# Tuning a nanobody against an archaeal Trm112p-like protein

The target, a Trm112p-like protein from Archaea: MMFRLMDLLACPICKSFPLKLLIFKKGESRKVGKPPKCEEYCGYDGKSVSELDRLHCDICAKVEIIDGMLICPSCGRWYPIEEEIPRMMPDEFREKDEELKFLKKHASAIPSEILMNGKPFHL

The starting nanobody: QVQLQESGGGLVQAGGSLRLSCAASGSISGNSFTTWYRQAPGKQREWVATMWNPNVMNYASSVEGRFTLSRDNAKNTVYLQMNSLKPEDTAVYYCNLYQGGNRYWGQGTQVTVSS

Residues are numbered sequentially along each chain, without an antibody numbering scheme. None of these binders has been made or tested; all structures and outcomes are computed.

The site combines target strand residues Lys20, Leu21 and Ile71, a loop around Pro73, and the stretch from Pro111 to Ile114. At the start, the binder's CDR1 and CDR2 loops hydrogen bond to target Lys20, while all three CDRs approach the region around target Pro111 and Glu113. Each design is built from and compared with the baseline, the best design so far.

## G30N + N53L + Y98M

With G30N + N53L + Y98M, would you expect a stronger or weaker binder?

Result: Much weaker, by prediction. In the baseline, binder Gly30 and Asn53 hydrogen bond to target Lys20, and binder Tyr98 rests against target Pro111. Leucine cannot make asparagine's side-chain bond, and methionine lacks a ring to lay against proline. Either could matter, but the variant cannot be placed reliably and the swaps cannot be judged separately.

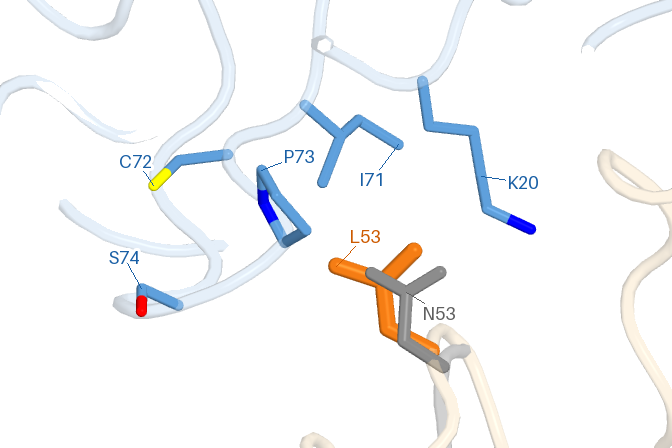
N53L overlaid on the baseline pose near target Lys20 and Pro73, with the old side chain gray, the new one orange and target residues blue. Each close-up shows one of several predicted models, with close polar atoms joined by dashes; the text counts only contacts that most of the models share.

## T50H + V56Y

Is predicted binding diminished in the T50H + V56Y variant?

Result: Yes, greatly. Binder Thr50 and Val56, both small CDR2 residues, sit against target Glu113 and Gly76 respectively. Two rings may crowd this surface, though the model offers no trustworthy arrangement to check.

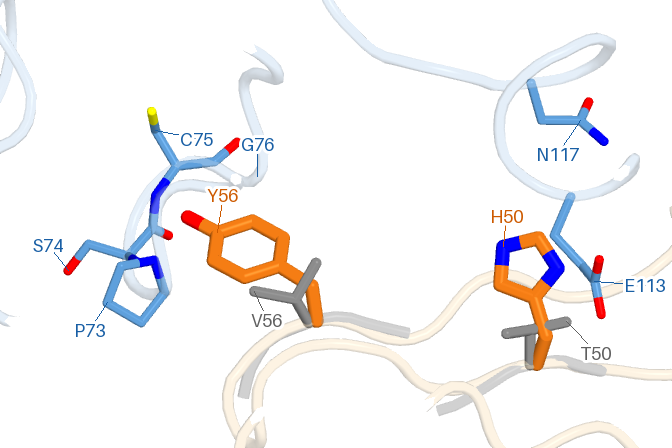
T50H and V56Y overlaid on the baseline pose near target Gly76 and Glu113.

## R103Q

If R103Q were the only change, would predicted binding remain the same?

Result: No, it would increase greatly. In CDR3, binder Arg103 gives up a salt bridge with target Glu113, and Gln103 hydrogen bonds to the backbone of target Ser108. Binder Tyr37, in the framework, gains a hold on target Ser112, and binder Trp52 settles against target Lys20, although contacts with target Leu21 and Pro73 are lost. The shorter, neutral side chain may allow a better overall fit. This becomes the baseline.

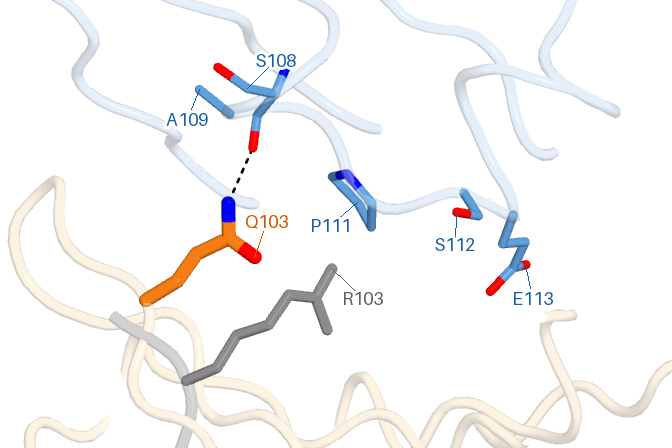
R103Q beside target Ser108, Ser112 and Glu113.

## G30D + V56T + G100L

Is G30D + V56T + G100L predicted to raise, lower or preserve binding?

Result: Preserve it. Binder position 30 trades a backbone bond with target Asp45 for bonds with target Lys20 and Gly46. Its new aspartate lies against target Lys47 but also near the like charge of Glu51. Binder Thr56 keeps valine's contact with target Pro73, and binder Leu100 only grazes the surface around target Ile23. With no clear gain, the baseline stays.

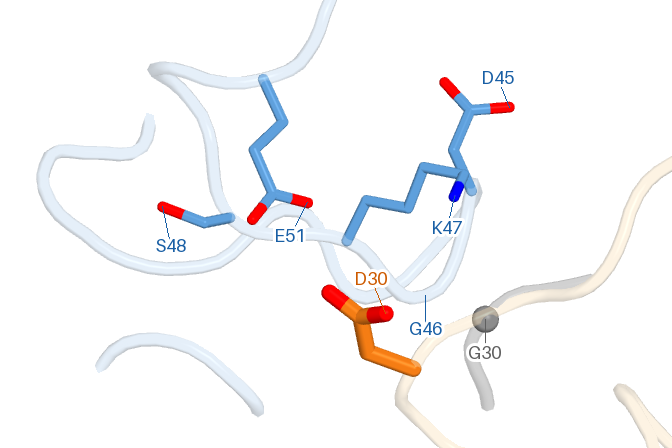
G30D near target Gly46, Lys47 and Glu51.

## S32L + T50I + Y98T

Is S32L + T50I + Y98T expected to make the binder less effective?

Result: Yes, far less effective in the model, which finds no dependable pose. In the baseline, binder Ser32 makes a backbone bond to target Lys20, binder Thr50 hydrogen bonds to target Glu113, and binder Tyr98 covers target Leu22. Isoleucine removes a hydroxyl beside a charge and threonine offers less cover than tyrosine, but no single swap can be blamed.

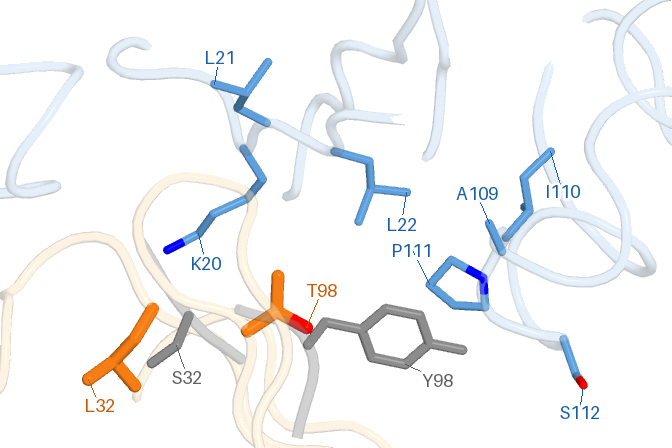
S32L and Y98T near target Lys20, Leu22 and Pro111.

## G30D + G100L + G101L

Would you expect G30D + G100L + G101L to give a stronger or weaker binder?

Result: Stronger, by prediction. Binder Asp30 bonds to target Lys20 and Gly46 and now forms a salt bridge with Lys47. In CDR3, two glycines that hardly reached the target become leucines. Binder Leu100 nestles against target Leu21 and Ile23, pairing backbones with Ile23, while binder Leu101 covers target Ile23 and Lys26.

Burying these nonpolar surfaces plausibly helps. G30D + G100L brought no gain alongside V56T, so Leu101 may be what seats the loop, though dropping V56T could also matter. All three swaps join the baseline.

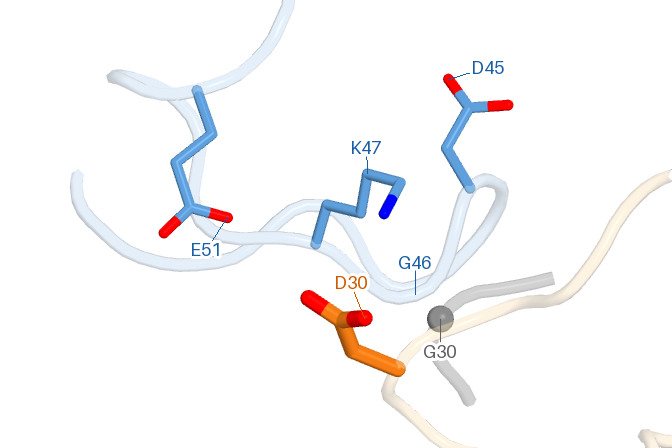
G30D beside target Asp45, Gly46, Lys47 and Glu51.

## I28Q

Does I28Q diminish predicted binding?

Result: Yes. Binder Ile28 in CDR1 only brushes target Lys47, and glutamine makes no lasting contact. So small a change hardly explains the drop; isoleucine may help shape its own loop.

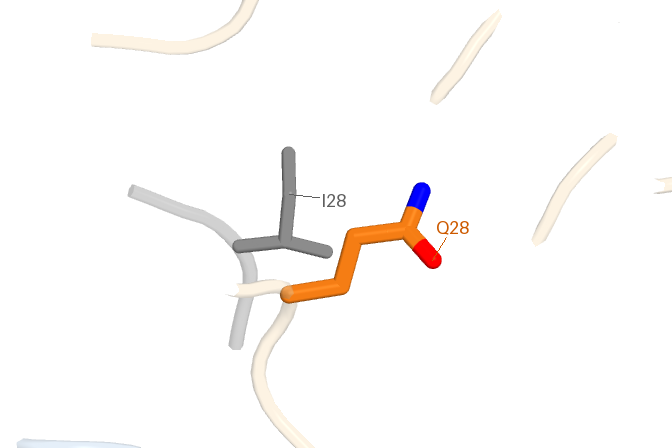
I28Q, with no target residue near enough to draw.

## D30I + L100V

With D30I + L100V, would predicted binding stay the same?

Result: No, it would decrease. The binder adopts a different pose in which neither new residue holds the target. Isoleucine cannot replace the salt bridge to target Lys47, and the shorter valine may fall short of target Leu21 and Ile23. Their separate costs are unknown.

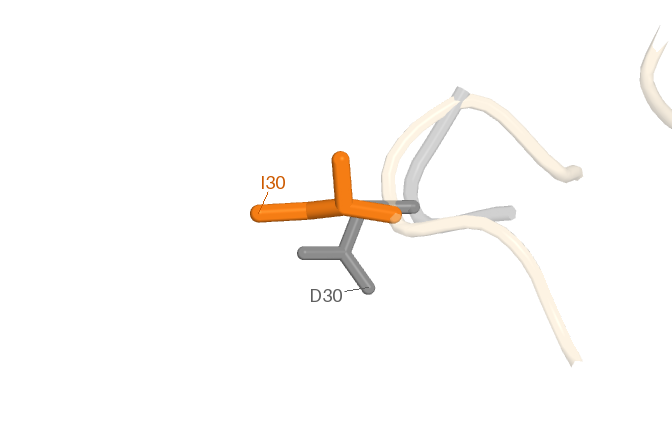
D30I, with the baseline binder overlaid on the variant's pose and no target residue in range.

## N31W

Does the model have N31W raising, lowering or preserving binding?

Result: Lowering it sharply. Binder Asn31 in CDR1 hydrogen bonds to target Tyr41 and the backbones of Leu19, Leu21 and Gly46. Tryptophan instead lies against target Pro36 in a shifted pose, and the salt bridge from binder Asp30 is lost too. This polar niche probably cannot accommodate so large a ring.

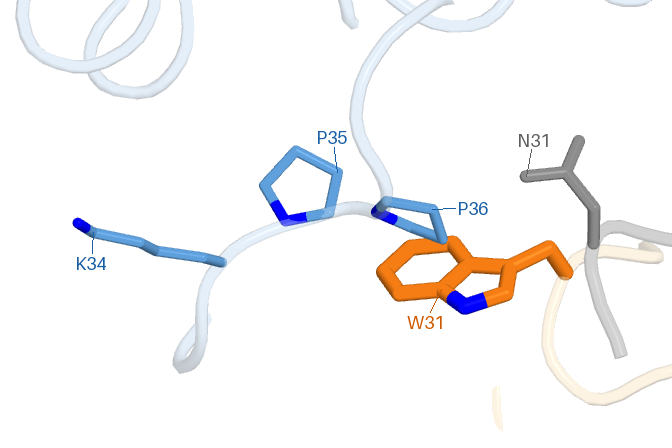
N31W near target Lys34, Pro35 and Pro36, with the baseline binder overlaid on the variant's pose.

## D30Y

Is D30Y predicted to make the binder less effective?

Result: Yes, predicted binding falls. The pose changes, and binder Tyr30 keeps neither the salt bridge to target Lys47 nor the backbone bonds to target Lys20 and Gly46. Together with D30I, this suggests that bulky, uncharged residues suit the position poorly.

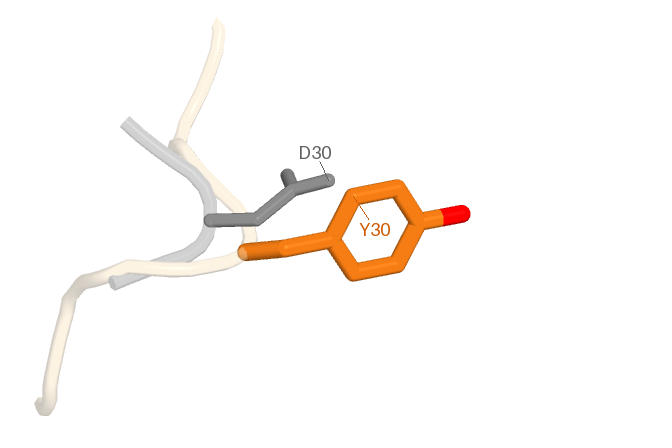
D30Y, with the baseline binder overlaid on the variant's pose and no target residue close by.

## I28V + T50Q + N58W

Would I28V + T50Q + N58W be predicted to bind more strongly or more weakly?

Result: Far more weakly, with no reliable placement. Binder Ile28 is peripheral, but binder Thr50 and Asn58 both hydrogen bond to target Glu113 in the baseline. Enlarging both may crowd that glutamate, although the swaps are not separated.

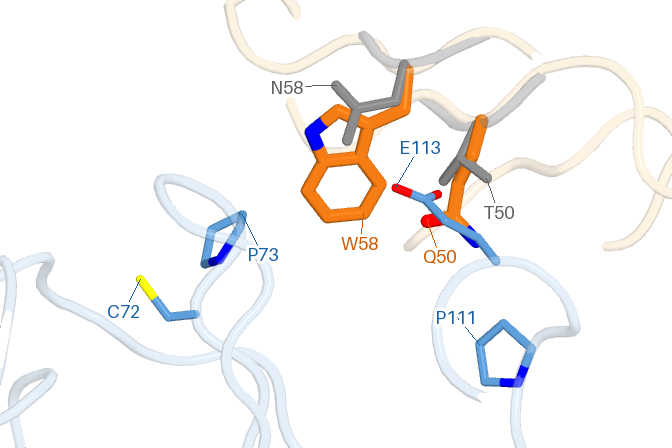
T50Q and N58W overlaid on the baseline pose near target Pro73 and Glu113.

## N58R + Q99D

Is computed binding diminished by N58R + Q99D?

Result: No, it is enhanced. In CDR2, binder Arg58 replaces asparagine's hydrogen bond to target Glu113 with a salt bridge and also reaches the backbones of target Pro73 and Ser74. Binder position 99 makes no consistent contact before or after. Arginine's length and charge are the likelier explanation, though an indirect role for Asp99 remains possible. Both swaps enter the baseline.

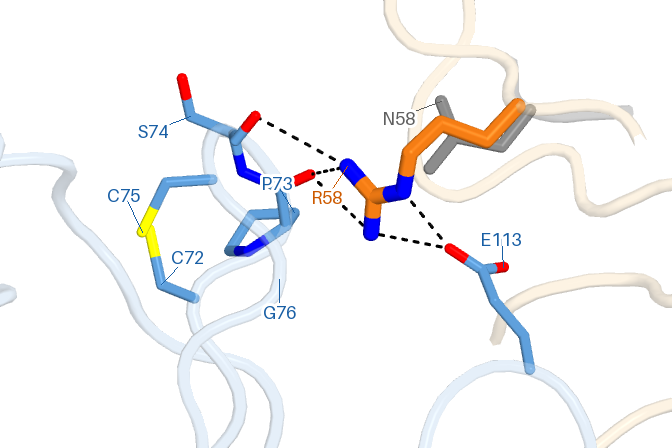
N58R near target Pro73, Ser74 and Glu113.

## W52Y + L100Y

Would predicted binding be unchanged by W52Y + L100Y?

Result: No, it would fall steeply. Binder Trp52 spans target Lys20, Ile71, Pro73, Glu113 and Ile114, while binder Leu100 meets target Phe3, Leu21 and Ile23. The variant docks differently, with Tyr52 against target Leu5 and Ile85 and Tyr100 against target Leu8. Altering two anchors at once may undermine the original fit.

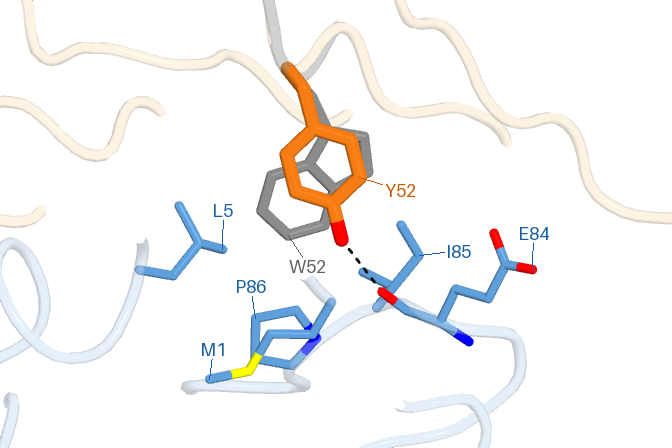
W52Y near target Leu5, Glu84 and Ile85, with the baseline binder overlaid on the variant's pose.

## L101P

Should L101P raise, lower or preserve modelled binding?

Result: Lower it greatly. Binder Leu101's contacts with target Ile23 and Lys26 vanish, as does the backbone bond from neighboring Leu100 to target Ile23. Binder Tyr98 also leaves target Pro111. Proline's constrained backbone probably bends CDR3 out of position.

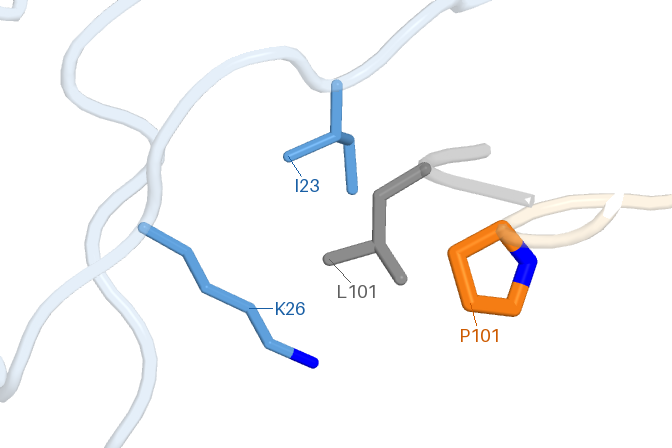
L101P with target Ile23 and Lys26.

## W52Y

Does W52Y alone make the binder less effective in the model?

Result: Yes, predicted binding drops. Binder Tyr52 keeps most of tryptophan's contacts, including hydrogen bonds to target Lys20 and Glu113, but no longer reaches target Ile114. The smaller ring seems to fill the space less completely. The setback is milder than with L100Y added.

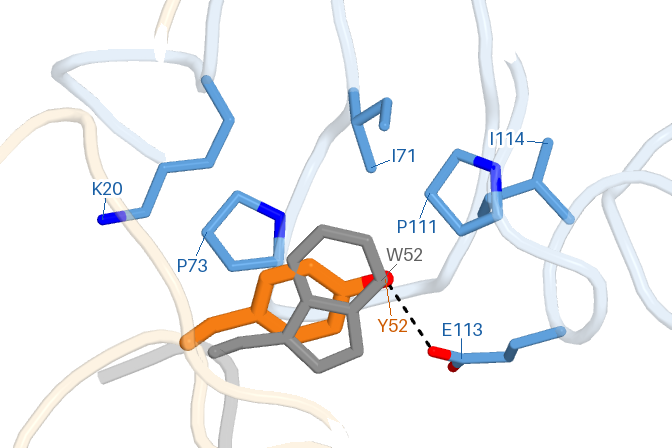
W52Y among target Lys20, Ile71, Pro73, Glu113 and Ile114.

## S29T + L100Y + L101E

Would you expect a stronger or weaker binder from S29T + L100Y + L101E?

Result: Neither; the prediction is comparable. Binder Thr29 touches target Gly46 as serine did. Binder Tyr100 keeps leucine's contacts and adds hydrogen bonds to the backbones of target Gly43 and Gly46. Binder Glu101 still lies against target Ile23 and forms a salt bridge with Lys26. Tyrosine can therefore fit at 100 in this combination, but the added polar contacts bring no net gain, and the baseline stays.

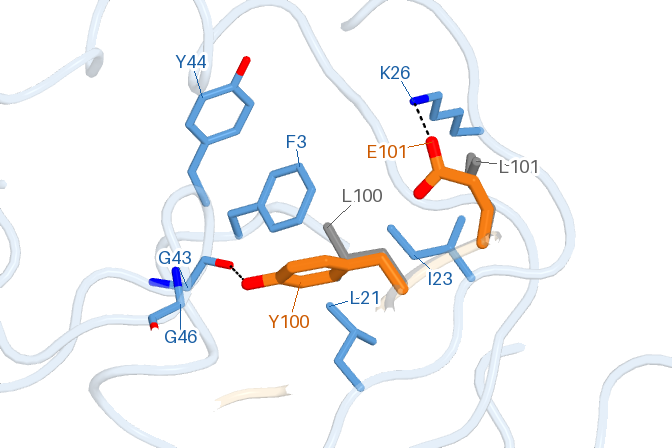
L100Y and L101E near target Leu21, Ile23, Lys26 and Gly46.

## W52Y + R58H + L101F

Is predicted binding diminished with W52Y + R58H + L101F?

Result: Yes, severely. Binder Tyr52 again misses target Ile114. Binder His58 hydrogen bonds to target Glu113 and Pro73 but lacks the salt bridge and the reach to Ser74. Binder Phe101 retains leucine's partners. The drop exceeds that of W52Y alone, so the other swaps appear to add a cost, with R58H the more visible suspect.

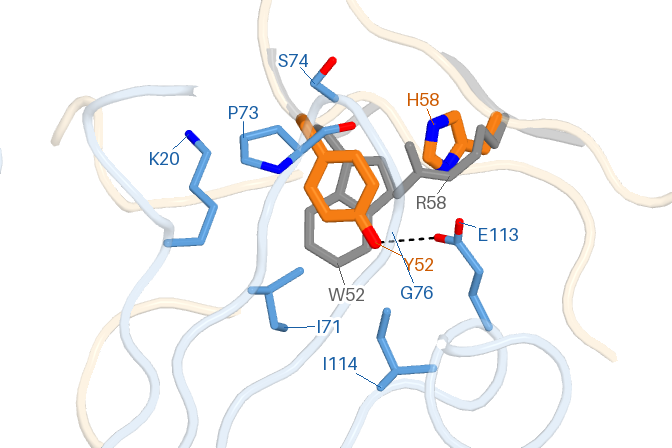
W52Y and R58H near target Pro73, Ser74, Glu113 and Ile114.

## S29Y

If S29Y were the only difference from the baseline, would predicted binding hold steady?

Result: No, it would decrease. Binder Tyr29 extends serine's contact with target Gly46 to Asp45 and Lys47, but binder Asn31 stops resting against target Leu21. The ring may nudge CDR1 away from a better fit.

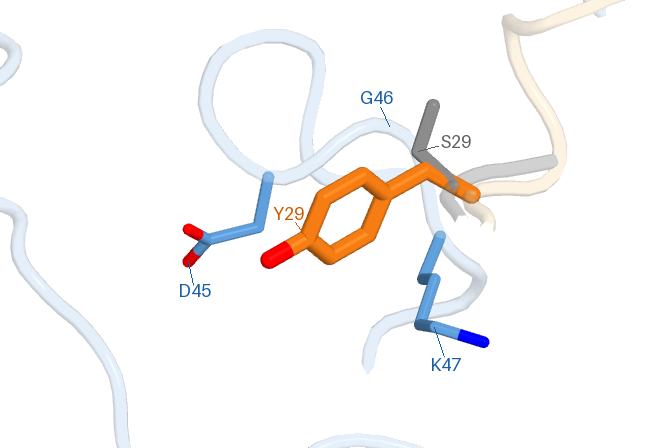
S29Y beside target Asp45, Gly46 and Lys47.

## What this target wants from a binder

The best design carries G30D + N58R + Q99D + G100L + G101L + R103Q. It is predicted to bind far better than the starting nanobody, with a confidently modelled interface.

Its sequence: QVQLQESGGGLVQAGGSLRLSCAASGSISDNSFTTWYRQAPGKQREWVATMWNPNVMRYASSVEGRFTLSRDNAKNTVYLQMNSLKPEDTAVYYCNLYDLLNQYWGQGTQVTVSS

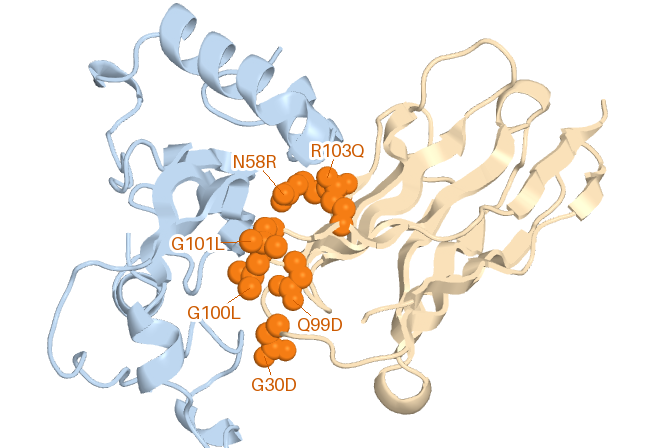
The whole final complex, with the target pale blue, the binder pale orange and the changed side chains as orange spheres.

In CDR2, the predictions favor tryptophan at binder position 52, spanning target Lys20 to Ile114, and a long, positive arginine at 58 to join target Glu113 with the Pro73 loop. Thr50 also bonds to that glutamate; every design replacing it fares much worse, though always with other swaps.

In CDR1, they favor compact, polar residues: Ser29, Asp30 facing target Lys47, and Asn31 against the backbone of target Leu21.

In CDR3, they favor side chains that cover the patch around target Ile23. Leucines at 100 and 101 do so, and tyrosine with glutamate performs comparably alongside S29T. Binder Tyr98 covers target Leu22 and Pro111, and neutral Gln103 is preferred to arginine even at the price of a salt bridge.

The predictions argue against large rings at binder positions 29 to 31, glutamine at 28, the smaller tyrosine ring at 52 and proline at 101. Added contacts appear to pay off only when the loops keep their fit.